# Fitting a helical minibinder to an acidic ferredoxin surface

A surface rich in carboxylates poses a chemical problem. Its charges invite salt bridges, but they are already well served by water, and a binder that covers them must pay for the water it displaces. On this Actinomycetes ferredoxin, the acidic groups surround a loop of small nonpolar residues and exposed backbone, so a partner has to match both charge and shape. Our binder is an 89-residue helical protein that presents its first two helices to this site.

Target sequence: MTYVIAEPCIDVLDRACVEECPVDCIYEGGRALYIHPDECVDCGACEPVCPVEAIFYEDDLPERWSVFTDDNARFFAEPLPGAAAPLGSPGGAAKVGRLAVDTPLVAGHPRPTTLTGEGT

Starting binder: SHHLSYRERARILREMLRHIERVFEQNVKKAERAKSLAEVEKLLRKFEIVAAFWRGKVRGLGIDRYLRRYLRIEERHRERILRVRRRRQ

Structure prediction before any mutation:
């Protein structure tokens, strides 16, 4: 069991959680951040610092977002768009940097349509 | 940090200790649900990593009574995990 980043992170990517993680297991995709389920030690430091309250202990994850448990894991276990192999377990997000790609679930998530248009 | 007043550091510590206690409770419950001695031992090793992290955070805010309170919380929860391990040995 692990901490999970859910839907509110999509298109926000505040990154305060990255700075708090003692094992550097929070990775940056394109539209969201992803917690590595096997590198995570369940310290809980990332949860209270998220300004959009997107981070949950797996057992506390709201039912409407239950798919994000597997989706956070999929980021590491399945090849991402443009990659020949899964990312696996690099042992720290700093070793790989921003990956600028997402899982299919996150990539397919609707972008907001606001009166002020889209941000870049 | 040296830019925070005593009152501000005390407020942060109170919130932090409530959160830490919830996190340690999650760890104890995970150990209670474990299906093997090996799983409990892995959880205890993870607990020590987590405890070292939070101990540093609490100590860094520099109010001794909150550090002492934290250490009691840490020890009580460690003992609960150790009790689970003993029952399986």
């Amino acid at each position: 069991m692990t901490y999970v980043i859910a839907e509110p992170c999509i298109d926000v990517l505040d990154r305060a959680c990255v700075e708090e993680c003692p094992v550097d297991c929070i990775y940056e995709g394109g539209r969201a951040l992803y917690i590595h389920p096997d590198e995570c030690v369940d310290c809980g430091a990332c949860e209270p610092v998220c300004p959009v309250e997107a981070i949950f202990y797996e057992d506390d994850l709201p039912e409407r977002w239950s798919v994000f448990t597997d989706d956070n894991a999929r980021f590491f276990a399945e090849p991402l768009p443009g990659a020949a192999a899964p990312l696996g377990s690099p042992g720290g997000a700093a070793k790989v940097g921003r990956l600028a790609v997402d899982t299919p679930l996150v990539a397919g998530h609707p972008r907001p349509t606001t009166l002020t248009g889209e941000g870049t | 940090s040296h830019h925070l007043s005593y009152r501000e550091r005390a407020r942060i510590l109170r919130e932090m200790l409530r959160h830490i206690e919830r996190v340690f409770e999650q760890n104890v419950k995970k150990a209670e649900r474990a299906k093997s001695l090996a799983e409990v031992e892995k959880l205890l090793r993870k607990f020590e990593i987590v405890a070292a992290f939070w101990r540093g955070k609490v100590r860094g805010l520099g109010i001794d009574r909150y550090l002492r309170r934290y250490l009691r919380i840490e020890e009580r929860h460690r003992e609960r995990i150790l009790r689970v391990r003993r029952r399986r040995q």

All structures and binding changes here are computed predictions, not measurements. Each step makes one or more replacements in the current lead, the best design so far, and is judged against it.

## Both helices across the target's loops

Step 1. A quick pass on R22N/I49L/F53N predicts much weaker binding. In the starting binder, R22 forms a salt bridge with target E47, I49 rests against target V41, and F53 covers target P22 and A45. The variant cannot be placed reliably on the target. It gives up a charge and an aromatic ring together, and their effects cannot be separated.

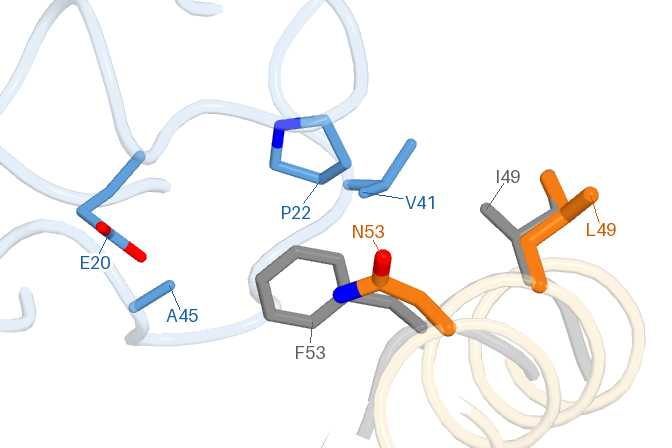
F53N and I49L, overlaid on the earlier pose near target E20, P22, V41 and A45, with old side chains gray, new ones orange and target residues blue. In every panel, a dashed line is a polar contact in that particular model; the text counts only contacts that most of the models share.

Step 2. For K30H/I49L/V50Y, modelled binding deteriorates sharply, and no dependable complex emerges. Binder K30 in the lead touches target M1 and pairs with D42, while V50 sits against target V41 and C43. Histidine is a poor substitute for lysine's charge, and tyrosine may be too large for valine's space.

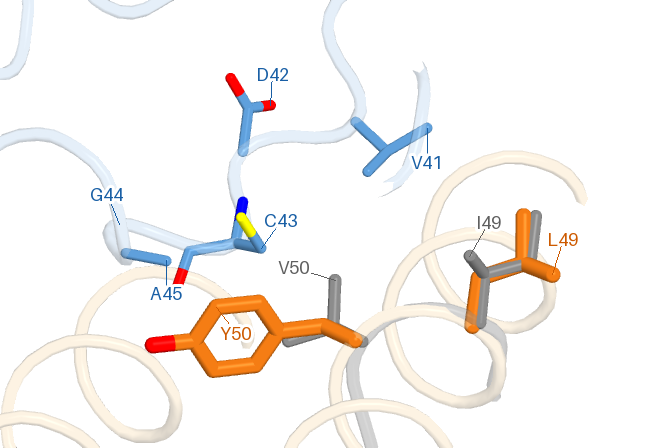
V50Y and I49L, overlaid on the earlier pose beside target V41, D42 and C43.

Step 3. With Q26S/R33K/I49V, the binder is expected to hold the target far less avidly. The lead's Q26 hydrogen-bonds to target Y3 and lies against Y57, and its R33 pairs with target D59. All three new side chains are shorter and may fall short of their partners, though the variant's placement is too uncertain to tell.

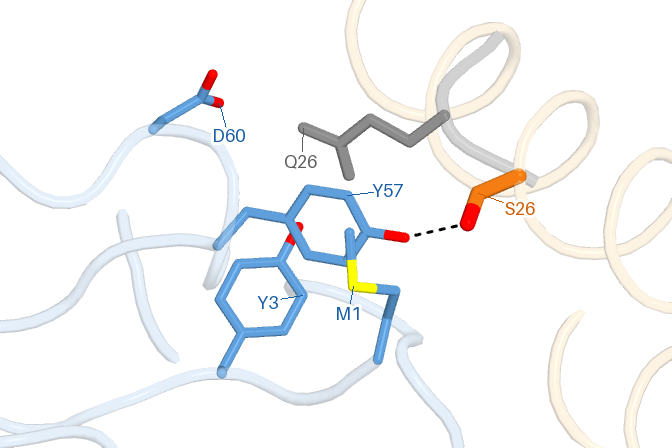
Q26S near target M1, Y3, Y57 and D60.

## The edges of the interface

Step 4. The predicted affinity conferred by F53H exceeds that of the current lead. Histidine keeps the contact with target P22 and gives up the one with A45, while on helix 1 binder N27 gains a hydrogen bond to the backbone of target D42. A smaller, more polar ring plausibly suits this spot near the acidic target E20 and may let the helices settle differently. The F53H design becomes the lead.

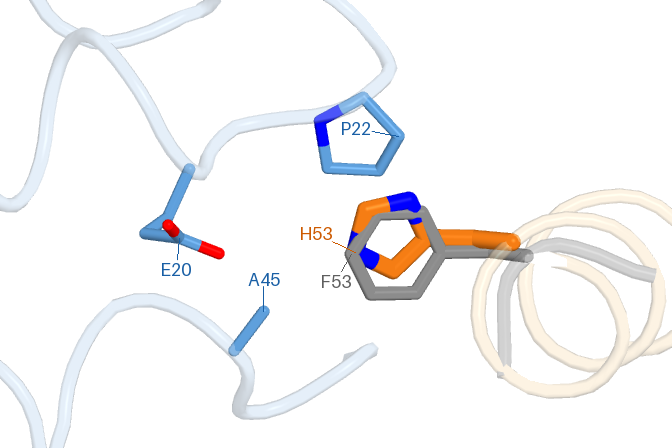
F53H beside target E20, P22 and A45.

Step 5. The computed verdict on N27T/K46Y/I49A is much worsened binding, with no convincing pose. In the current lead, binder K46 hydrogen-bonds to the backbone of target D38 and C40 and joins I49 against V41. Tyrosine lacks lysine's flexible, charged tip, alanine offers little nonpolar surface, and threonine may not reach the backbone that N27 binds.

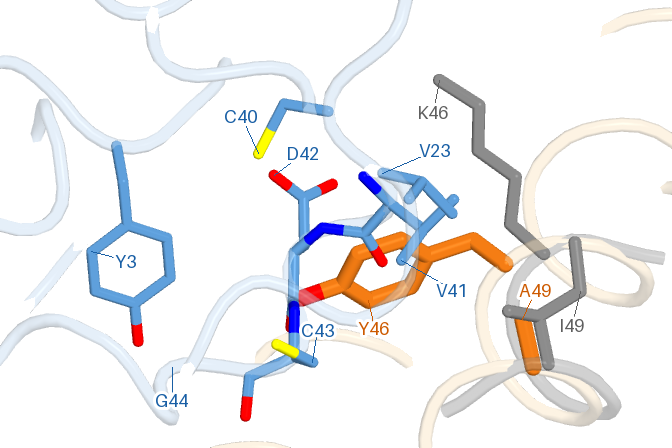
K46Y and I49A, overlaid on the earlier pose near target C40, V41 and D42.

Step 6. On a quick pass, R22K/V23E/R33Q seems to hurt predicted binding badly, leaving the binder's position unresolved. Its V23 normally lies against target C43, so glutamate brings a negative charge into a nonpolar contact on an already acidic protein. That is a plausible cause, but both arginines that pair with target E47 and D59 also change.

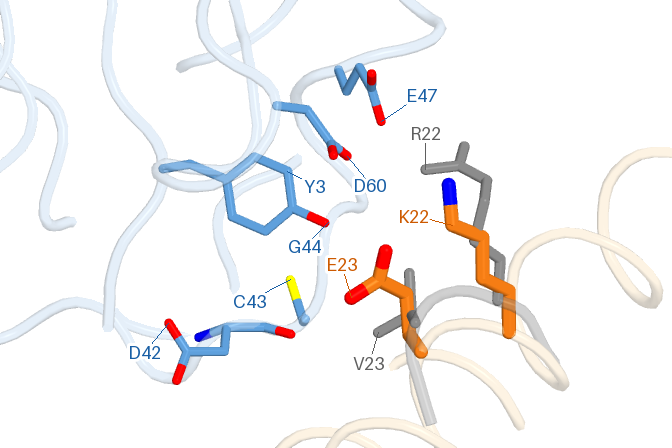
V23E and R22K near target D42, C43, E47 and D60.

Step 7. With E32R, computed binding persists essentially unchanged. Neither side chain makes a lasting contact with the target, which suggests that added positive charge does little without a partner in reach. The lead keeps E32.

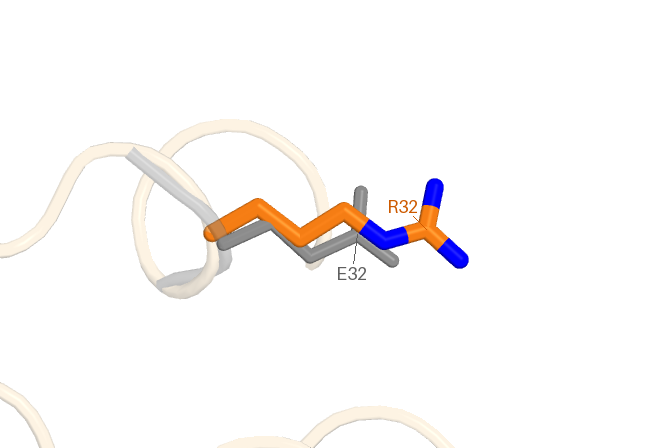
E32R, with no target residue close enough to be drawn.

Step 8. With H19R/E74M/R83E, the modelled binder may well bind far less avidly, and its pose is uncertain. Binder H19 hydrogen-bonds to the backbone of target G44 and nestles against E47 and P48, a compact fit that a long arginine may not reproduce. The other two positions, on helix 3, have no stable target contact in the lead but could affect the fold.

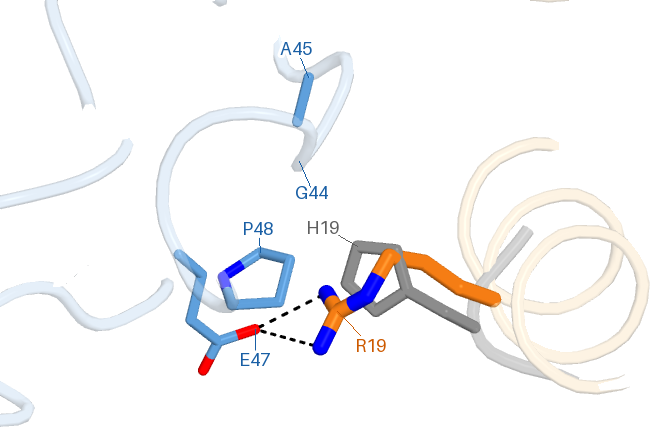
H19R beside target G44, A45, E47 and P48.

Step 9. The predicted affinity of Q26M/H53W/K57H trails far behind that of the current lead, and no trustworthy arrangement is found. Methionine lacks the amide with which binder Q26 binds target Y3, and tryptophan puts a much larger ring by target P22. Mostly neutral histidine is also unlikely to preserve the salt bridge from binder K57 to target E20.

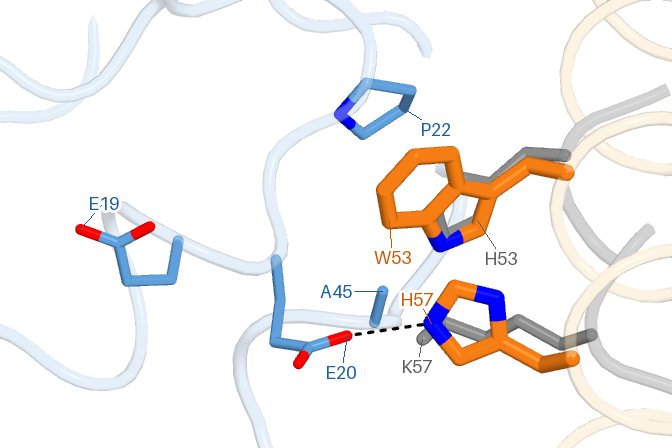
H53W and K57H near target E19, E20, P22 and A45.

Step 10. The modelled verdict on R22I/Q26S/H53F is much poorer binding, again without a reliable complex. Restoring phenylalanine reverses the replacement from step 4, while the other changes remove the groups that bind target E47 and Y3. The starting binder docks with F53, so that reversal alone is unlikely to explain the result.

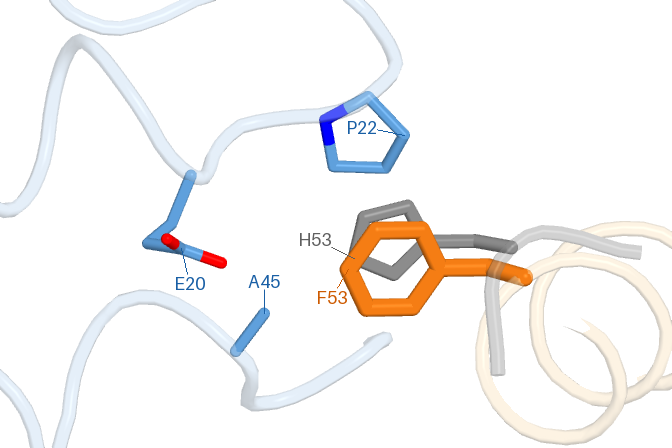
H53F beside target E20, P22 and A45.

## The central loop and its acidic flank

Step 11. A quick pass suggests that K29R/V50A/E75A helps predicted binding. Binder A50 still meets target C43 but no longer touches V41. Binder K46 gains contact with target C40, and K30 trades a hydrogen bond to the backbone of target M1 for contact with T2. A smaller residue at 50 may let helix 2 sit closer to the loop. Positions 29 and 75 have no persistent target contacts, but their contribution cannot be excluded. All three replacements carry forward.

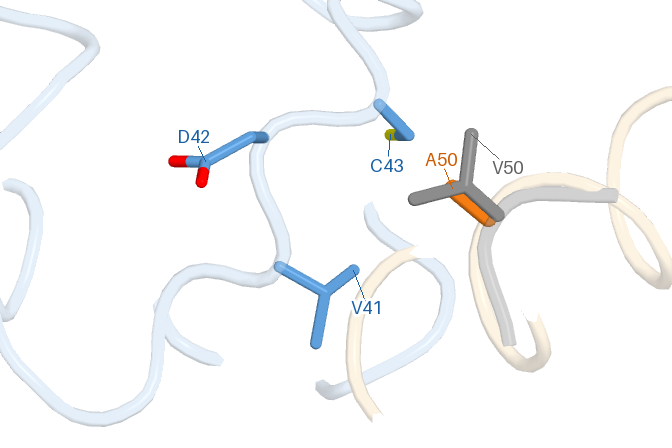
V50A against target V41, D42 and C43.

Step 12. For R22Y/Q26R/A50S, modelled binding deteriorates relative to the new lead. Binder R26 keeps the contacts with target Y3 and Y57 and adds a salt bridge to D60, but Y22 loses the pairing with E47 and only grazes D60. S50 still touches target C43, where its hydroxyl may be less welcome than a plain methyl. A new salt bridge does not guarantee a net gain.

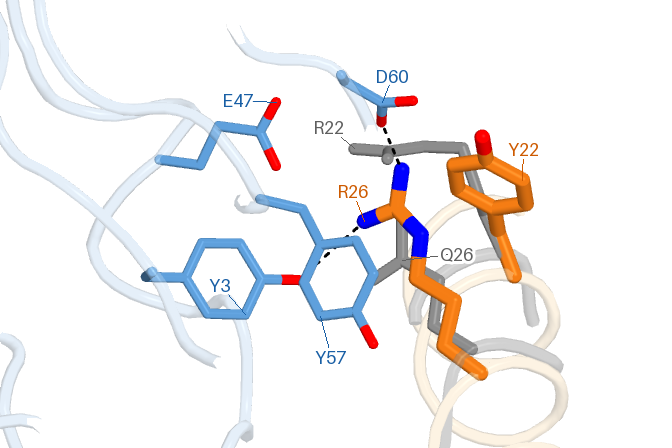
Q26R and R22Y among target Y3, E47, Y57 and D60.

Step 13. With R22H/R33K/K46A, the binder is expected to bind less avidly. Its salt bridges to target E47 and D59 disappear, the latter even though lysine keeps the charge. Binder A46 still touches target V41 but cannot hydrogen-bond to the backbone of D38 and C40. A new hydrogen bond from binder Q26 to target D60 apparently does not make up for these losses.

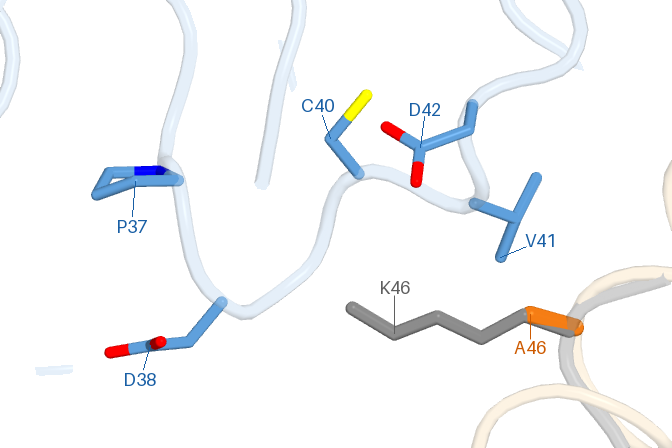
K46A near target D38, C40 and V41.

Step 14. The computed affinity of Q26N/N27R/K46Q trails that of the current lead. Binder R27 forms a salt bridge with target D42 and a hydrogen bond to the backbone of V41. However, the shorter N26 loses the bond to target Y3, and Q46 retains only the V41 contact. Being polar is probably not enough at 26 and 46, where reach and geometry also seem to matter.

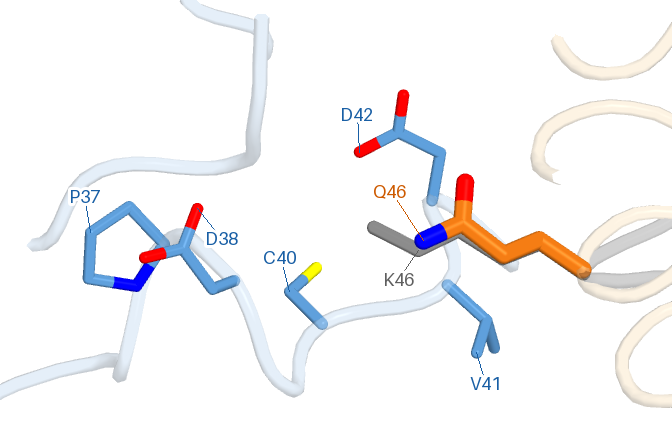
K46Q near target D38, C40 and V41.

Step 15. The predicted verdict on Q26F/K46W/K57R is greatly worsened binding. The new rings touch target Y57 and V41, respectively, but the hydrogen bonds of the old side chains are gone. Binder R57 keeps the salt bridge to target E20, yet the pose shifts and binder R33 loses target D59. The added bulk may be pushing the helices out of register.

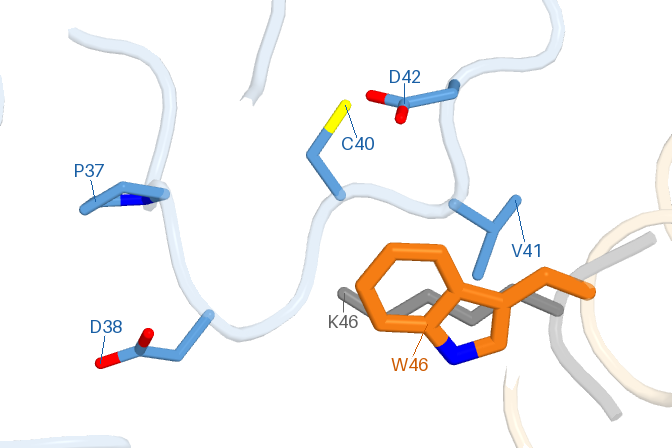
K46W near target D38, C40 and V41.

## Around the target's C43 and N-terminus

Step 16. On a quick pass, Q26I/K42T/A50L seems to hurt modelled binding severely, and the binder finds no well-defined position. Isoleucine cannot hydrogen-bond to target Y3, and leucine may crowd target C43. Binder K42 only brushes target D38 in the lead, making its replacement a less likely cause.

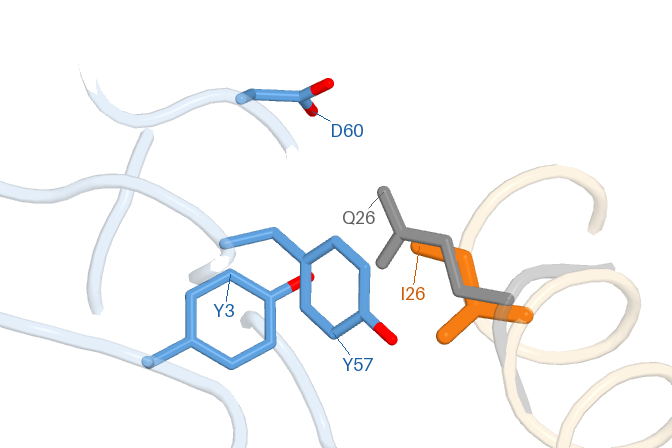
Q26I beside target Y3, Y57 and D60.

Step 17. For A50F, predicted binding deteriorates steeply. Phenylalanine touches target V41 and D42 as well as C43, while binder K30 loses its contact with target T2. This single replacement shows that touching more of the target need not help. The ring probably acts as a wedge, a reading consistent with the tyrosine and leucine variants.

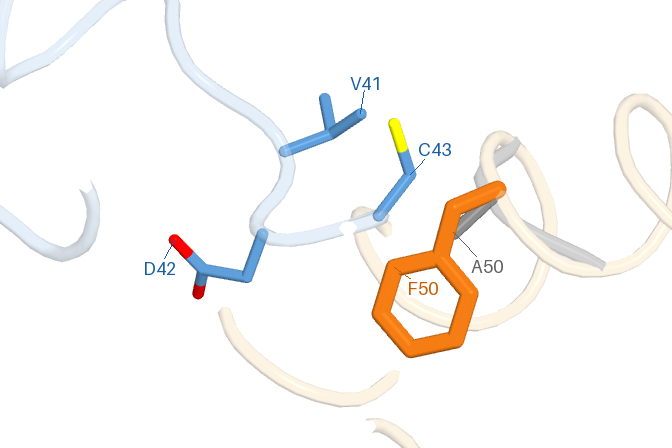
A50F against target V41, D42 and C43.

Step 18. With E15A/K30Q/A31V, the binder may well bind more avidly in the model. Binder Q30 gives up lysine's salt bridge to target D42 and its contact with T2, instead lying against M1 and hydrogen-bonding to Y57. Binder Q26 gains a hydrogen bond to target D60, while K46 loses some close contact with C40. A neutral amide may suit this corner, although A15 and V31, neither in lasting contact with the target, could contribute indirectly. All three are kept.

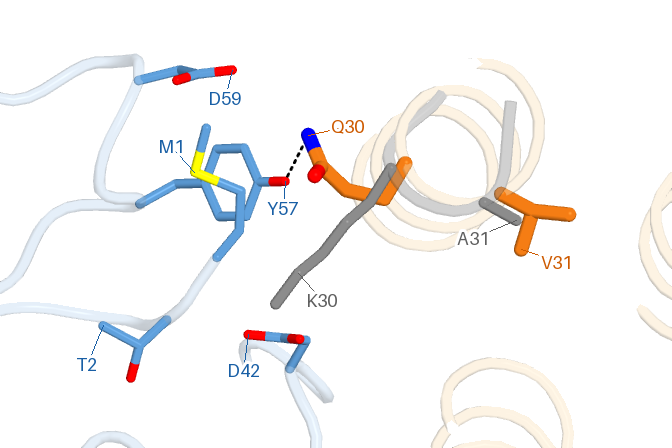
K30Q and A31V near target M1, T2, D42, Y57 and D59.

## What this target wants from a binder

The design from step 18 is the best overall, with a confidently modelled interface and much stronger predicted binding than the start. It carries E15A/K29R/K30Q/A31V/V50A/F53H/E75A.

Final binder: SHHLSYRERARILRAMLRHIERVFEQNVRQVERAKSLAEVEKLLRKFEIAAAHWRGKVRGLGIDRYLRRYLRIEARHRERILRVRRRRQ

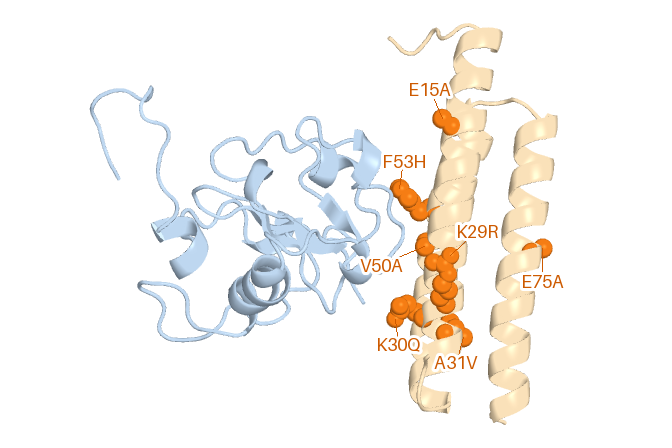
The final complex, with the target pale blue, the binder pale orange and side chains that differ from the start shown as orange spheres.

At the center, the predictions favor modest nonpolar side chains, with binder V23 and A50 against target C43 and binder I49 against V41. Around them, they favor groups that can bond to exposed backbone. Binder H19 binds target G44, N27 binds D42, K46 binds C40, and W54 binds C43 while covering A45. At position 53, histidine is preferred to phenylalanine, and in the final complex it touches target P22 and bonds to the backbone of E20.

Toward the edges, the favored design uses glutamines at 26 and 30 to engage target Y3, Y57 and D60, with R33 and K57 pairing with target D59 and E20. Binder R22 is retained, though its earlier salt bridge to target E47 is not among the final contacts.

The clearest thing to avoid is bulk at binder position 50. With less certainty, because these changes come in combinations, the predictions also disfavor an acid at 23, replacements for Q26, and loss of the lysine at 46. Overall they favor a close fit to the central loop, with polar side chains of the right length to reach their partners.